# Mutating a nanobody against DNA polymerase III subunit chi

The target is the chi subunit of DNA polymerase III from Dethiosulfatarculus sandiegensis, or possibly one domain of it. The site combines a helical surface rich in basic side chains, an acidic loop and a hydrophobic patch where helix meets strands.

Target sequence: MFVMDAVRHEFVNLAKVGLAPEKACARLAASLQAGGERVLILCADETQAREMDRLLWEFDPVSFVPHGLMTEEGAEQEPVLICFGEASNRNQAEILISLYIPELPFTGGFKHVIQFVPAEDGPELKKARDRYRELKNSGMQLMHTTHLN

Starting nanobody sequence: QVQLQESGGGLVQAGGSLRLSCATSTHLSSRYAMAWFRQAPGKEREFVAVLFLGSGSTDYANSVKNRFTISRDNAKNTVYLQMNSLKPEDTAVYYCAASTNLLAIDDPDSIDNWGQGTQVTVSS

A model of the two together, with the target as the first chain:
């Protein structure tokens, strides 16, 4: 018997990467999409989702990152989907990039979950620390990323 | 790399108090957190307390909450652990850590730079 559904949880250290979370997210999504992956981006609110949409549109002046915003008709067909509000894997993504710490049960539908460690102490760092400890205690695959290529 | 020097350990009766010090080799910026860990004989190192240098906020292991206080003196590059109402179960070697890895500052497996530690022995 082998484990086929182990979810990899990746924590991207924003202080060490040196990027705002939205810019780190855009870089990751662009790279994953270029490698053929389907990605769901989960934003805390509509304002953040519209900023993600703008960043992906403007990411590379000579190429286009195929993506959709959840409010647009046909967005679920795109390899990168930007969502806010209630979390739903509407584009059949295998990879979740979440700009907040997502509800743990939702993460089980992905092979790879990417979330961010805030550069500053505060409530969001506490949530990230608690999630990290929870996942480590459960024996999940954990990755702590301090550099983006 | 920040060098850490713990001091202030010793033998104390149960119910007593002790203050540990951790001097750092350089001034640490607001990006750092400072933490105390301890290791009892035959046990793994366990988290005790953390101070986030940016916000000044603190957090504690449940076993020491309301008895131990972590604080700092920026003028001396020193962090303290005030230990009150000591119990025999607090007997351990106490270690200091400093890191910008705020995610895992309270996880001993993530710490790669330890001081030599200071022994605290609480007799009943």
């Amino acid at each position: 018997m082998f484990v086929m559904d182990a979810v990899r949880h990746e924590f991207v250290n924003l202080a060490k990467v040196g990027l705002a979370p939205e810019k780190a997210c855009a870089r990751l999504a662009a790279s994953l999409q270029a490698g053929g992956e389907r990605v769901l981006i989960l934003c805390a609110d509509e304002t953040q989702a519209r900023e993600m949409d703008r960043l992906l549109w403007e990411f590379d002046p000579v190429s286009f990152v195929p993506h959709g915003l959840m409010t647009e008709e046909g967005a679920e067909q795109e390899p990168v989907l930007i969502c806010f509000g209630e979390a739903s894997n509407r584009n059949q993504a295998e990879i979740l990039i979440s700009l907040y710490i997502p509800e743990l049960p939702f993460t089980g539908g992905f092979k790879h979950v990417i979330q961010f460690v805030p550069a500053e102490d505060g409530p969001e760092l506490k949530k990230a620390r608690d999630r990290y400890r929870e996942l480590k205690n459960s024996g999940m695959q954990l990755m702590h990323t301090t550099h983006l290529n | 790399q920040v060098q850490l020097q713990e001091s202030g350990g010793g033998l104390v009766q149960a119910g007593g108090s002790l203050r540990l010090s951790c001097a750092t080799s350089t001034h640490l910026s607001s990006r750092y957190a400072m933490a105390w860990f301890r290791q009892a004989p035959g046990k793994e190192r366990e988290f005790v307390a953390v101070l986030f240098l940016g916000s000044g906020s603190t957090d504690y292991a449940n076993s020491v909450k309301n008895r131990f206080t972590i604080s700092r003196d920026n003028a001396k590059n020193t962090v303290y652990l005030q230990m009150n109402s000591l119990k025999p179960e607090d007997t351990a070697v106490y270690y200091c850590a400093a890191s910008t890895n705020l995610l895992a500052i309270d996880d001993p497996d993530s710490i790669d730079n330890w001081g030599q530690g200071t022994q605290v022995t609480v007799s009943s």

All structures and effects on binding described here are computed predictions, not laboratory measurements. Residues are numbered sequentially along each chain, without an antibody numbering scheme.

The nanobody initially relies on two of its three binding loops. In CDR2, Phe52, Ser55 and Ser57 gather around target Asp121. In CDR3, Leu103 rests in the target's hydrophobic patch, while Asp106, Asp107 and Asp109 pair with its basic residues. Each round mutates the working design, the best nanobody so far.

## Round 1: Ser57 to Arg, Asp109 to Tyr

Changing Ser57 to Arg and Asp109 to Tyr ranks lower than the start. Arg57 replaces a hydrogen bond to target Asp121 with a salt bridge, but approaches the like charge of target Arg129. Tyr109 gives up the salt bridge to target Lys136. Either cost could explain the decline.

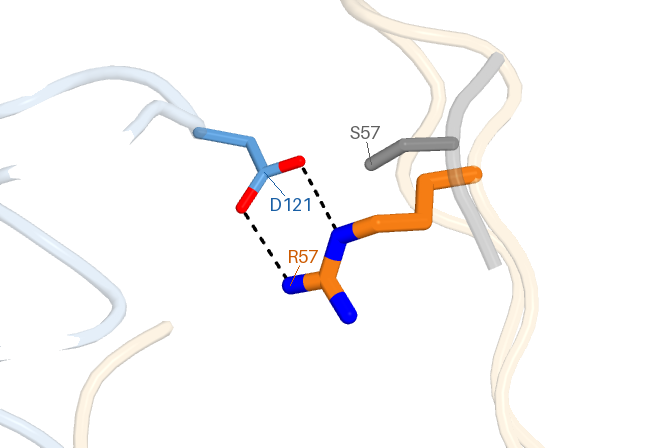
Ser57 to Arg beside target Asp121, with the old side chain gray, the new one orange and target residues blue. Dashes in these pictures mark polar contacts in a single prediction; the text counts only contacts that most of the models share.

## Round 2: Phe52 to Leu, Leu102 to Pro, Asp107 to Gly

Together, Phe52 to Leu, Leu102 to Pro and Asp107 to Gly are predicted to be severely damaging. Phe52 and Leu102 normally lie against target Leu125, and Asp107 pairs with target Lys136. The variant cannot be placed reliably, so its contacts are unknown, and the starting design stays.

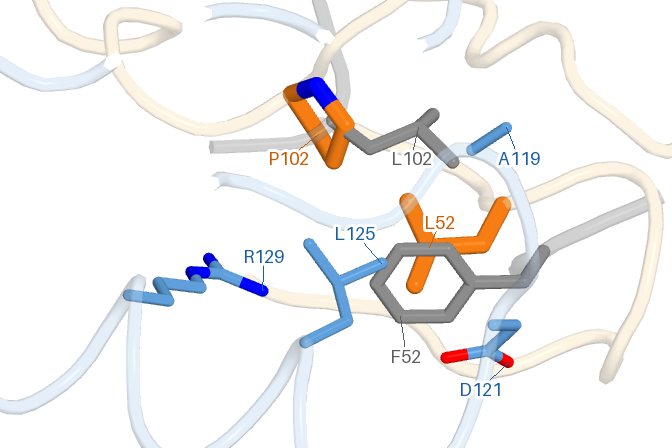
Phe52 to Leu and Leu102 to Pro with target Asp121, Leu125 and Arg129.

## Round 3: Ala104 to Val, Asp106 to Glu

With Ala104 to Val and Asp106 to Glu, the nanobody comes out ahead in the prediction and becomes the working design. Valine packs against target Tyr132, which alanine only grazes. Glu106 keeps the salt bridge to target Arg129 but not to Arg133. The backbones of Leu102 and Leu103 gain hydrogen bonds to target Arg129, and Asp112 pairs with target Lys16, although the bridges to target Lys136 disappear. Fuller hydrophobic contact is a plausible benefit, but this round cannot separate the mutations.

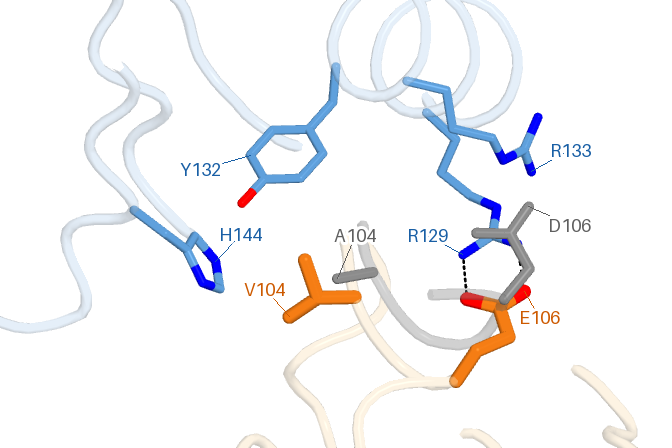
Ala104 to Val and Asp106 to Glu with target Arg129, Tyr132 and Arg133.

## Round 4: Glu106 to Gly

Glu106 to Gly ranks far lower. The salt bridge to target Arg129 vanishes, the pose shifts, and CDR3 loses its backbone hydrogen bonds to that arginine. An acidic side chain here probably anchors the loop to the basic helix, and glycine may also loosen the backbone.

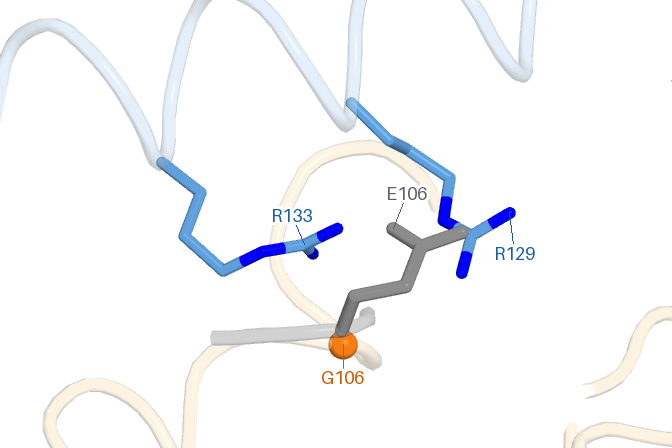
Glu106 to Gly near target Arg129 and Arg133, with the old binder laid onto the new pose.

## Round 5: Arg31 to Tyr, Ser55 to Asp, Ile105 to Phe

Combining Arg31 to Tyr, Ser55 to Asp and Ile105 to Phe is expected to hurt greatly. Beforehand, Arg31 in CDR1 contacts target Ala119, Ser55 hydrogen bonds to target Asp121, and Ile105 brushes target Arg129. Asp55 might repel the acidic loop, but no dependable pose emerges to confirm this.

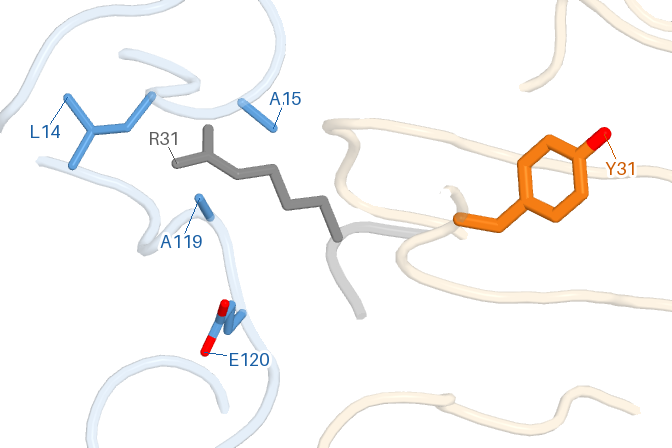
Arg31 to Tyr near target Ala15, Ala119 and Glu120, overlaid on the earlier pose.

## Round 6: Thr100 to Asn, Glu106 to Asp, Ser110 to Lys

The CDR3 mutations Thr100 to Asn, Glu106 to Asp and Ser110 to Lys come out behind. Asn100 turns a faint contact with target Lys16 into a hydrogen bond, Asp106 adds a bridge to target Arg133, and Lys110 just reaches target Tyr132. These gains may be outweighed by losing the backbone bonds to target Arg129 and the bridge from Asp112 to target Lys16.

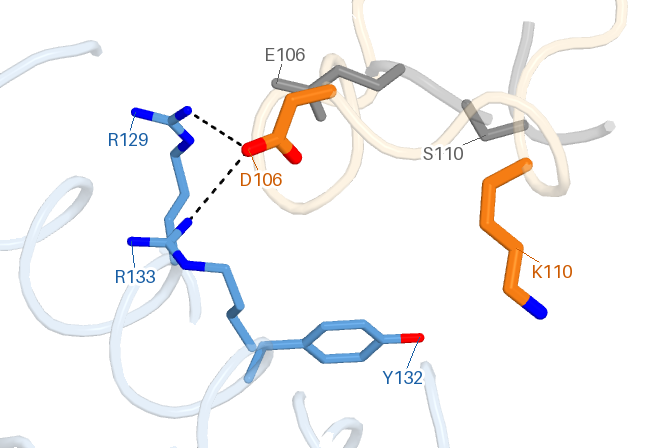
Glu106 to Asp and Ser110 to Lys with target Arg129, Tyr132 and Arg133.

## Round 7: Ile105 to Asp

Ile105 to Asp is far inferior by the score. Where isoleucine hardly meets the target, aspartate forms salt bridges with its Arg129 and Arg133. However, Leu103 loses its packing against target Phe11 and Ala128 and its backbone bond to Arg129. The new charge pairs seem to pull CDR3 partly out of its hydrophobic seat.

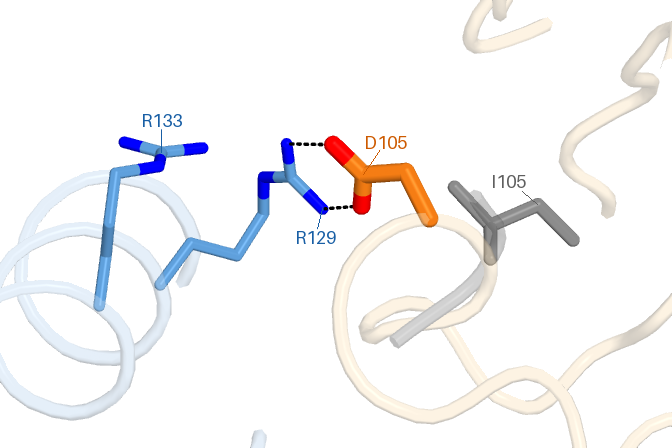
Ile105 to Asp with target Arg129 and Arg133.

## Round 8: Ser55 to Arg

Ser55 to Arg is predicted to be advantageous and is carried forward. Arg55 hydrogen bonds to target Asp121 through backbone and extends its packing to target Gly122, while Ser57 adds a backbone bond to Asp121. Positive charge suits this acidic loop, but no salt bridge appears, so closer fit may be the explanation.

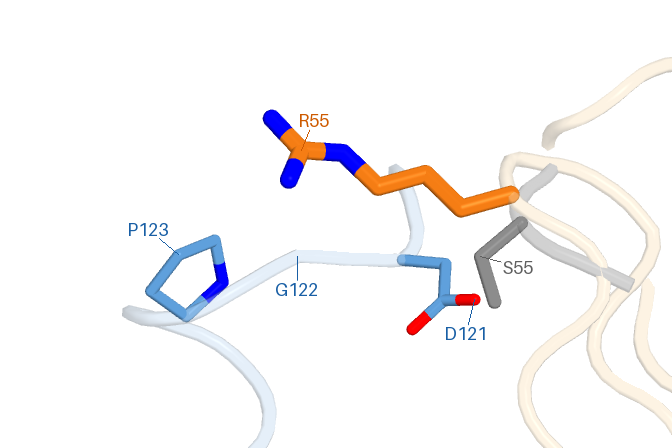
Ser55 to Arg with target Asp121, Gly122 and Pro123.

## Round 9: Arg31 to Gly

Arg31 to Gly ranks about level and is not kept. Arginine's packing and hydrogen bond at target Ala15 give way to glancing contacts with target Ala119 and Glu120. This CDR1 side chain apparently contributes little overall.

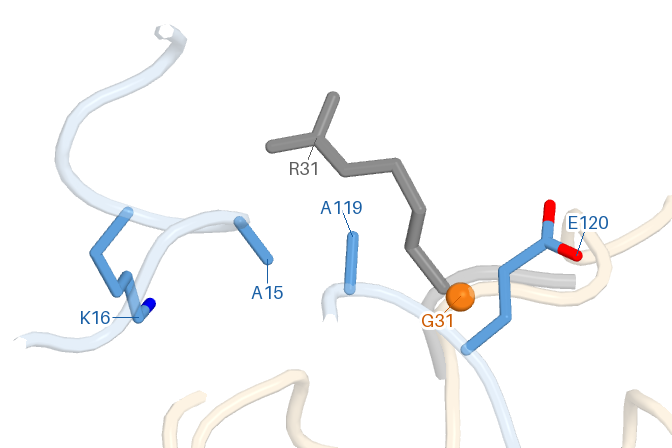
Arg31 to Gly with target Ala15, Ala119 and Glu120.

## Round 10: Asn101 to Gln, Ser110 to His

The prediction puts Asn101 to Gln with Ser110 to His behind the working design. Asn101 hydrogen bonds to target Asn13 and packs against target His144, whereas the longer glutamine only skims His144. His110 gains a marginal contact with target Tyr132, and CDR1 loses hydrogen bonds. A poorer fit at position 101 is one possible cause.

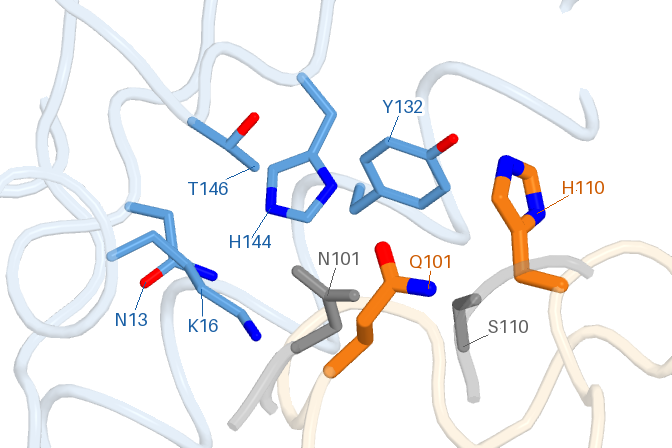
Asn101 to Gln and Ser110 to His with target Asn13, Tyr132 and His144.

## Round 11: Thr100 to Asn, Pro108 to Ala

Pairing Thr100 to Asn with Pro108 to Ala is expected to hurt. Asn100 preserves the hydrogen bond to target Lys16 but drops a backbone bond to target Asn13. Neither residue at position 108 makes lasting target contact, although removing proline could alter the shape of CDR3.

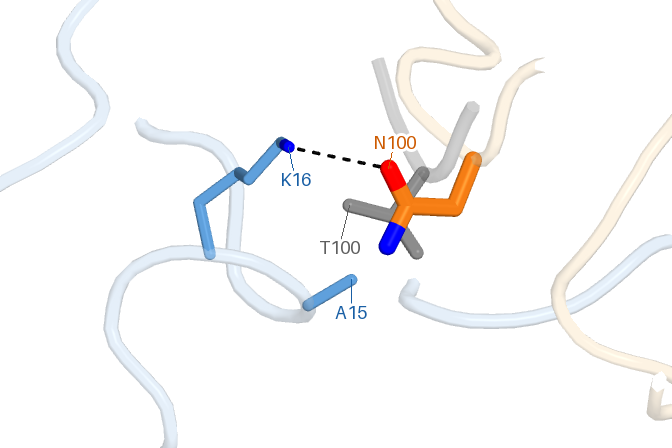
Thr100 to Asn with target Ala15 and Lys16.

## Round 12: Asn101 to His

On its own, Asn101 to His ranks lower. The ring settles against target Lys16, abandoning target Asn13 and His144. Taken with round 10, this suggests that asparagine's short amide fits here better than larger polar groups.

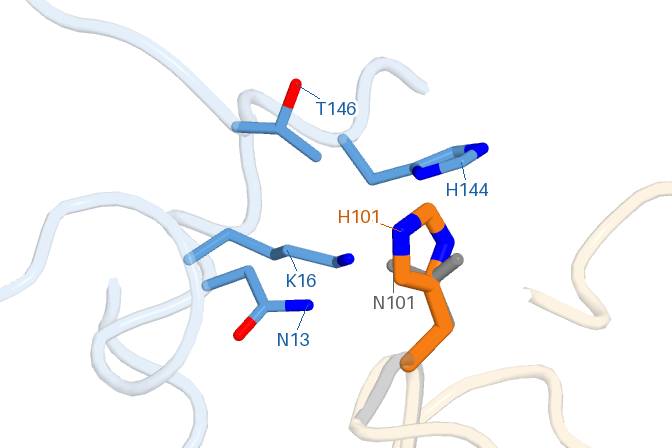
Asn101 to His with target Asn13, Lys16 and His144.

## Round 13: Ser57 to Ile, Leu103 to Ile, Asp112 to Glu

A variant carrying Ser57 to Ile, Leu103 to Ile and Asp112 to Glu comes out far behind. Ile57 lacks the hydroxyl that bonds to target Asp121. Ile103 contacts the same hydrophobic patch but loses the backbone bond to target Arg129. Glu112 retains the bridge to target Lys16, while Thr100 loses its hydrogen bonds. Several small disruptions may add up, and none can be singled out.

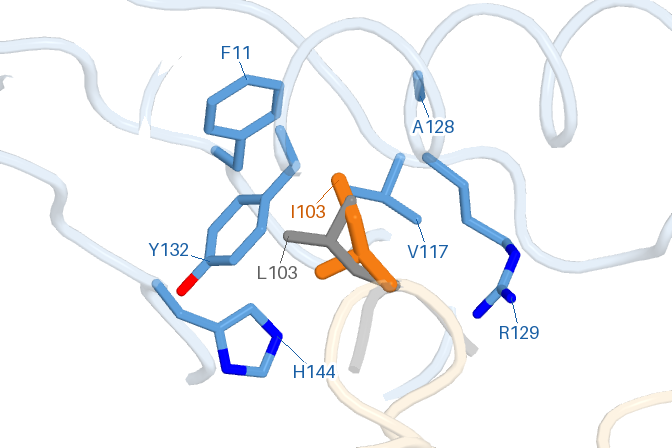
Leu103 to Ile among target Phe11, Val117, Ala128, Arg129, Tyr132 and His144.

## Round 14: Glu106 to Asp

Glu106 to Asp is predicted to be tolerated, with essentially no change, so glutamate stays. Aspartate keeps the bridge to target Arg129 and adds one to Arg133. Either acid seems sufficient, which points indirectly to Val104 as the useful mutation in round 3.

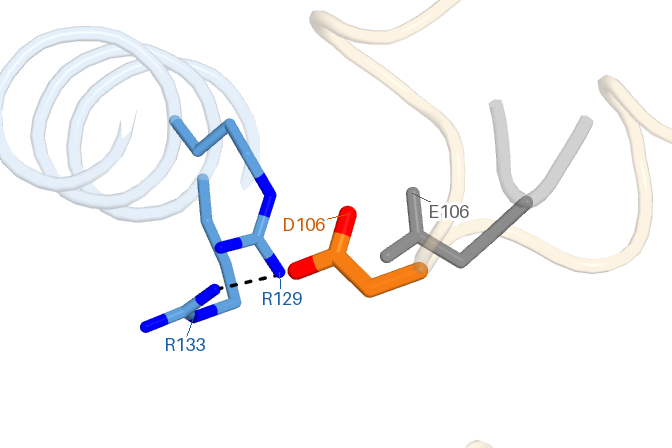
Glu106 to Asp with target Arg129 and Arg133.

## Round 15: Ser30 to Thr

Ser30 to Thr leaves the ranking about the same and is not adopted. Both CDR1 side chains touch target Glu120 and offer it a hydroxyl for hydrogen bonding, so the extra methyl appears to add nothing.

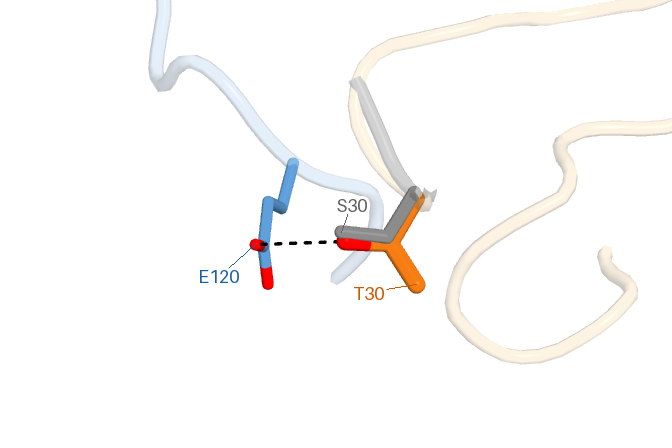
Ser30 to Thr with target Glu120.

## Round 16: Arg31 to Asn, Ser110 to His, Ile111 to Leu

Arg31 to Asn, Ser110 to His and Ile111 to Leu are jointly superior by the score and enter the working design. Their own contacts do not explain why. Position 31 lets go of target Ala15, His110 only grazes target Tyr132 and Lys136, and position 111 still has no stable contact. The benefit may be indirect: although Ser30 releases target Glu120, Arg55 now forms a salt bridge with it, and Asp59 pairs with target Lys126.

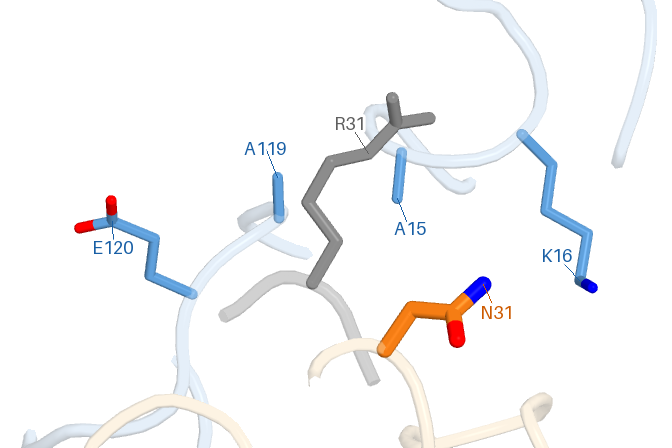
Arg31 to Asn with target Ala15, Ala119 and Glu120.

## Round 17: Arg55 to Ser, Thr100 to Asn, Glu106 to Asp

Making Arg55 to Ser, Thr100 to Asn and Glu106 to Asp together ranks far lower. Ser55 still bonds to target Asp121, but the bridge to target Glu120 and CDR2's backbone bonds to Asp121 are gone. Asn100 and Asp106 keep their predecessors' partners. Round 8 makes the loss of arginine a likely contributor, though the other mutations may share the cost.

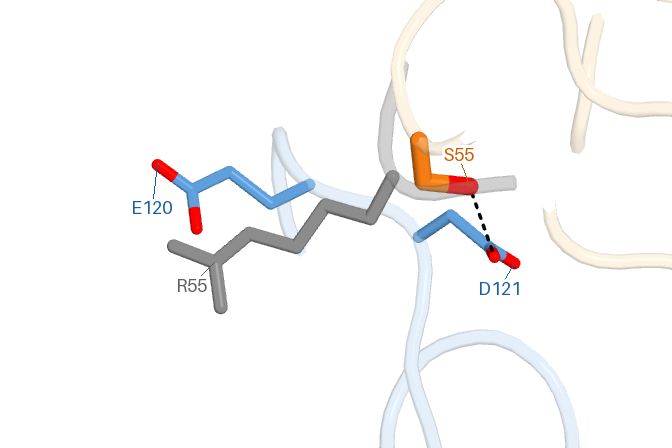
Arg55 to Ser with target Glu120 and Asp121.

## Round 18: Phe52 to Glu, Arg55 to Asn, Leu103 to Ser

Heavy damage is predicted for Phe52 to Glu, Arg55 to Asn and Leu103 to Ser, and the variant has no trustworthy placement. It removes the ring lying against target Leu125, the charge paired with target Glu120 and the leucine in the hydrophobic patch, probably undermining CDR2 and CDR3 at once.

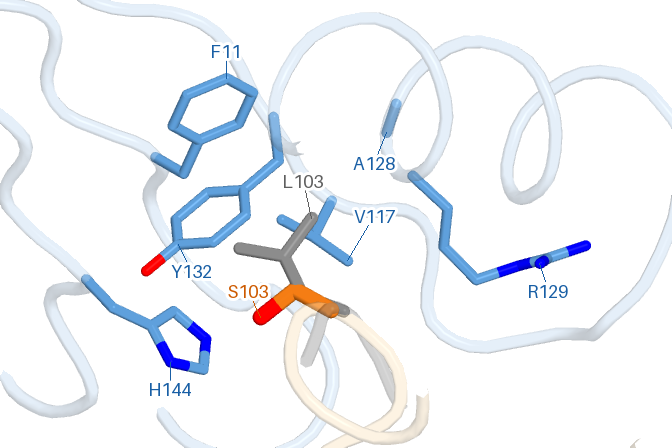
Leu103 to Ser near target Phe11, Val117, Tyr132 and His144, overlaid on the earlier pose.

## The resulting design and the target's preferences

The best design comes from round 16 and carries Arg31 to Asn, Ser55 to Arg, Ala104 to Val, Asp106 to Glu, Ser110 to His and Ile111 to Leu. It ranks far higher than the start, and its interface is predicted with confidence.

Final sequence: QVQLQESGGGLVQAGGSLRLSCATSTHLSSNYAMAWFRQAPGKEREFVAVLFLGRGSTDYANSVKNRFTISRDNAKNTVYLQMNSLKPEDTAVYYCAASTNLLVIEDPDHLDNWGQGTQVTVSS

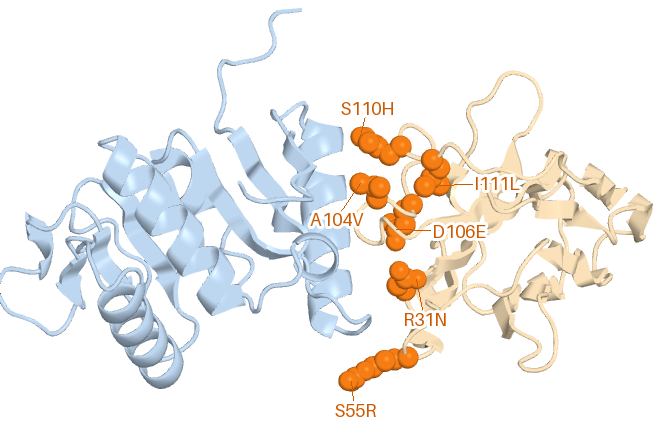
The final complex, with the target pale blue, the binder pale orange and side chains that differ from the start as orange spheres.

The predictions favor a hydrophobic center flanked by complementary charges. Leu103 sits against target Phe11, Val117, Ala128, Tyr132 and His144, supported by Val104 on target Tyr132 and by Phe52 and Leu102 on target Leu125. The target's acidic Glu120 and Asp121 suit Arg55 and the small hydroxyl side chain of Ser57. Its Arg129 and Arg133 suit either acid at binder position 106, with Asp59, Asp107 and Asp109 meeting the same basic helix. Asn101 is favored, as is Thr100 more tentatively, while positions 30 and 31 allow some variation.

The predictions disfavor glycine at 106, aspartate at 105, larger polar residues at 101 and combinations that strip the hydrophobic center. An added salt bridge is not expected to help if it unseats the packing around it.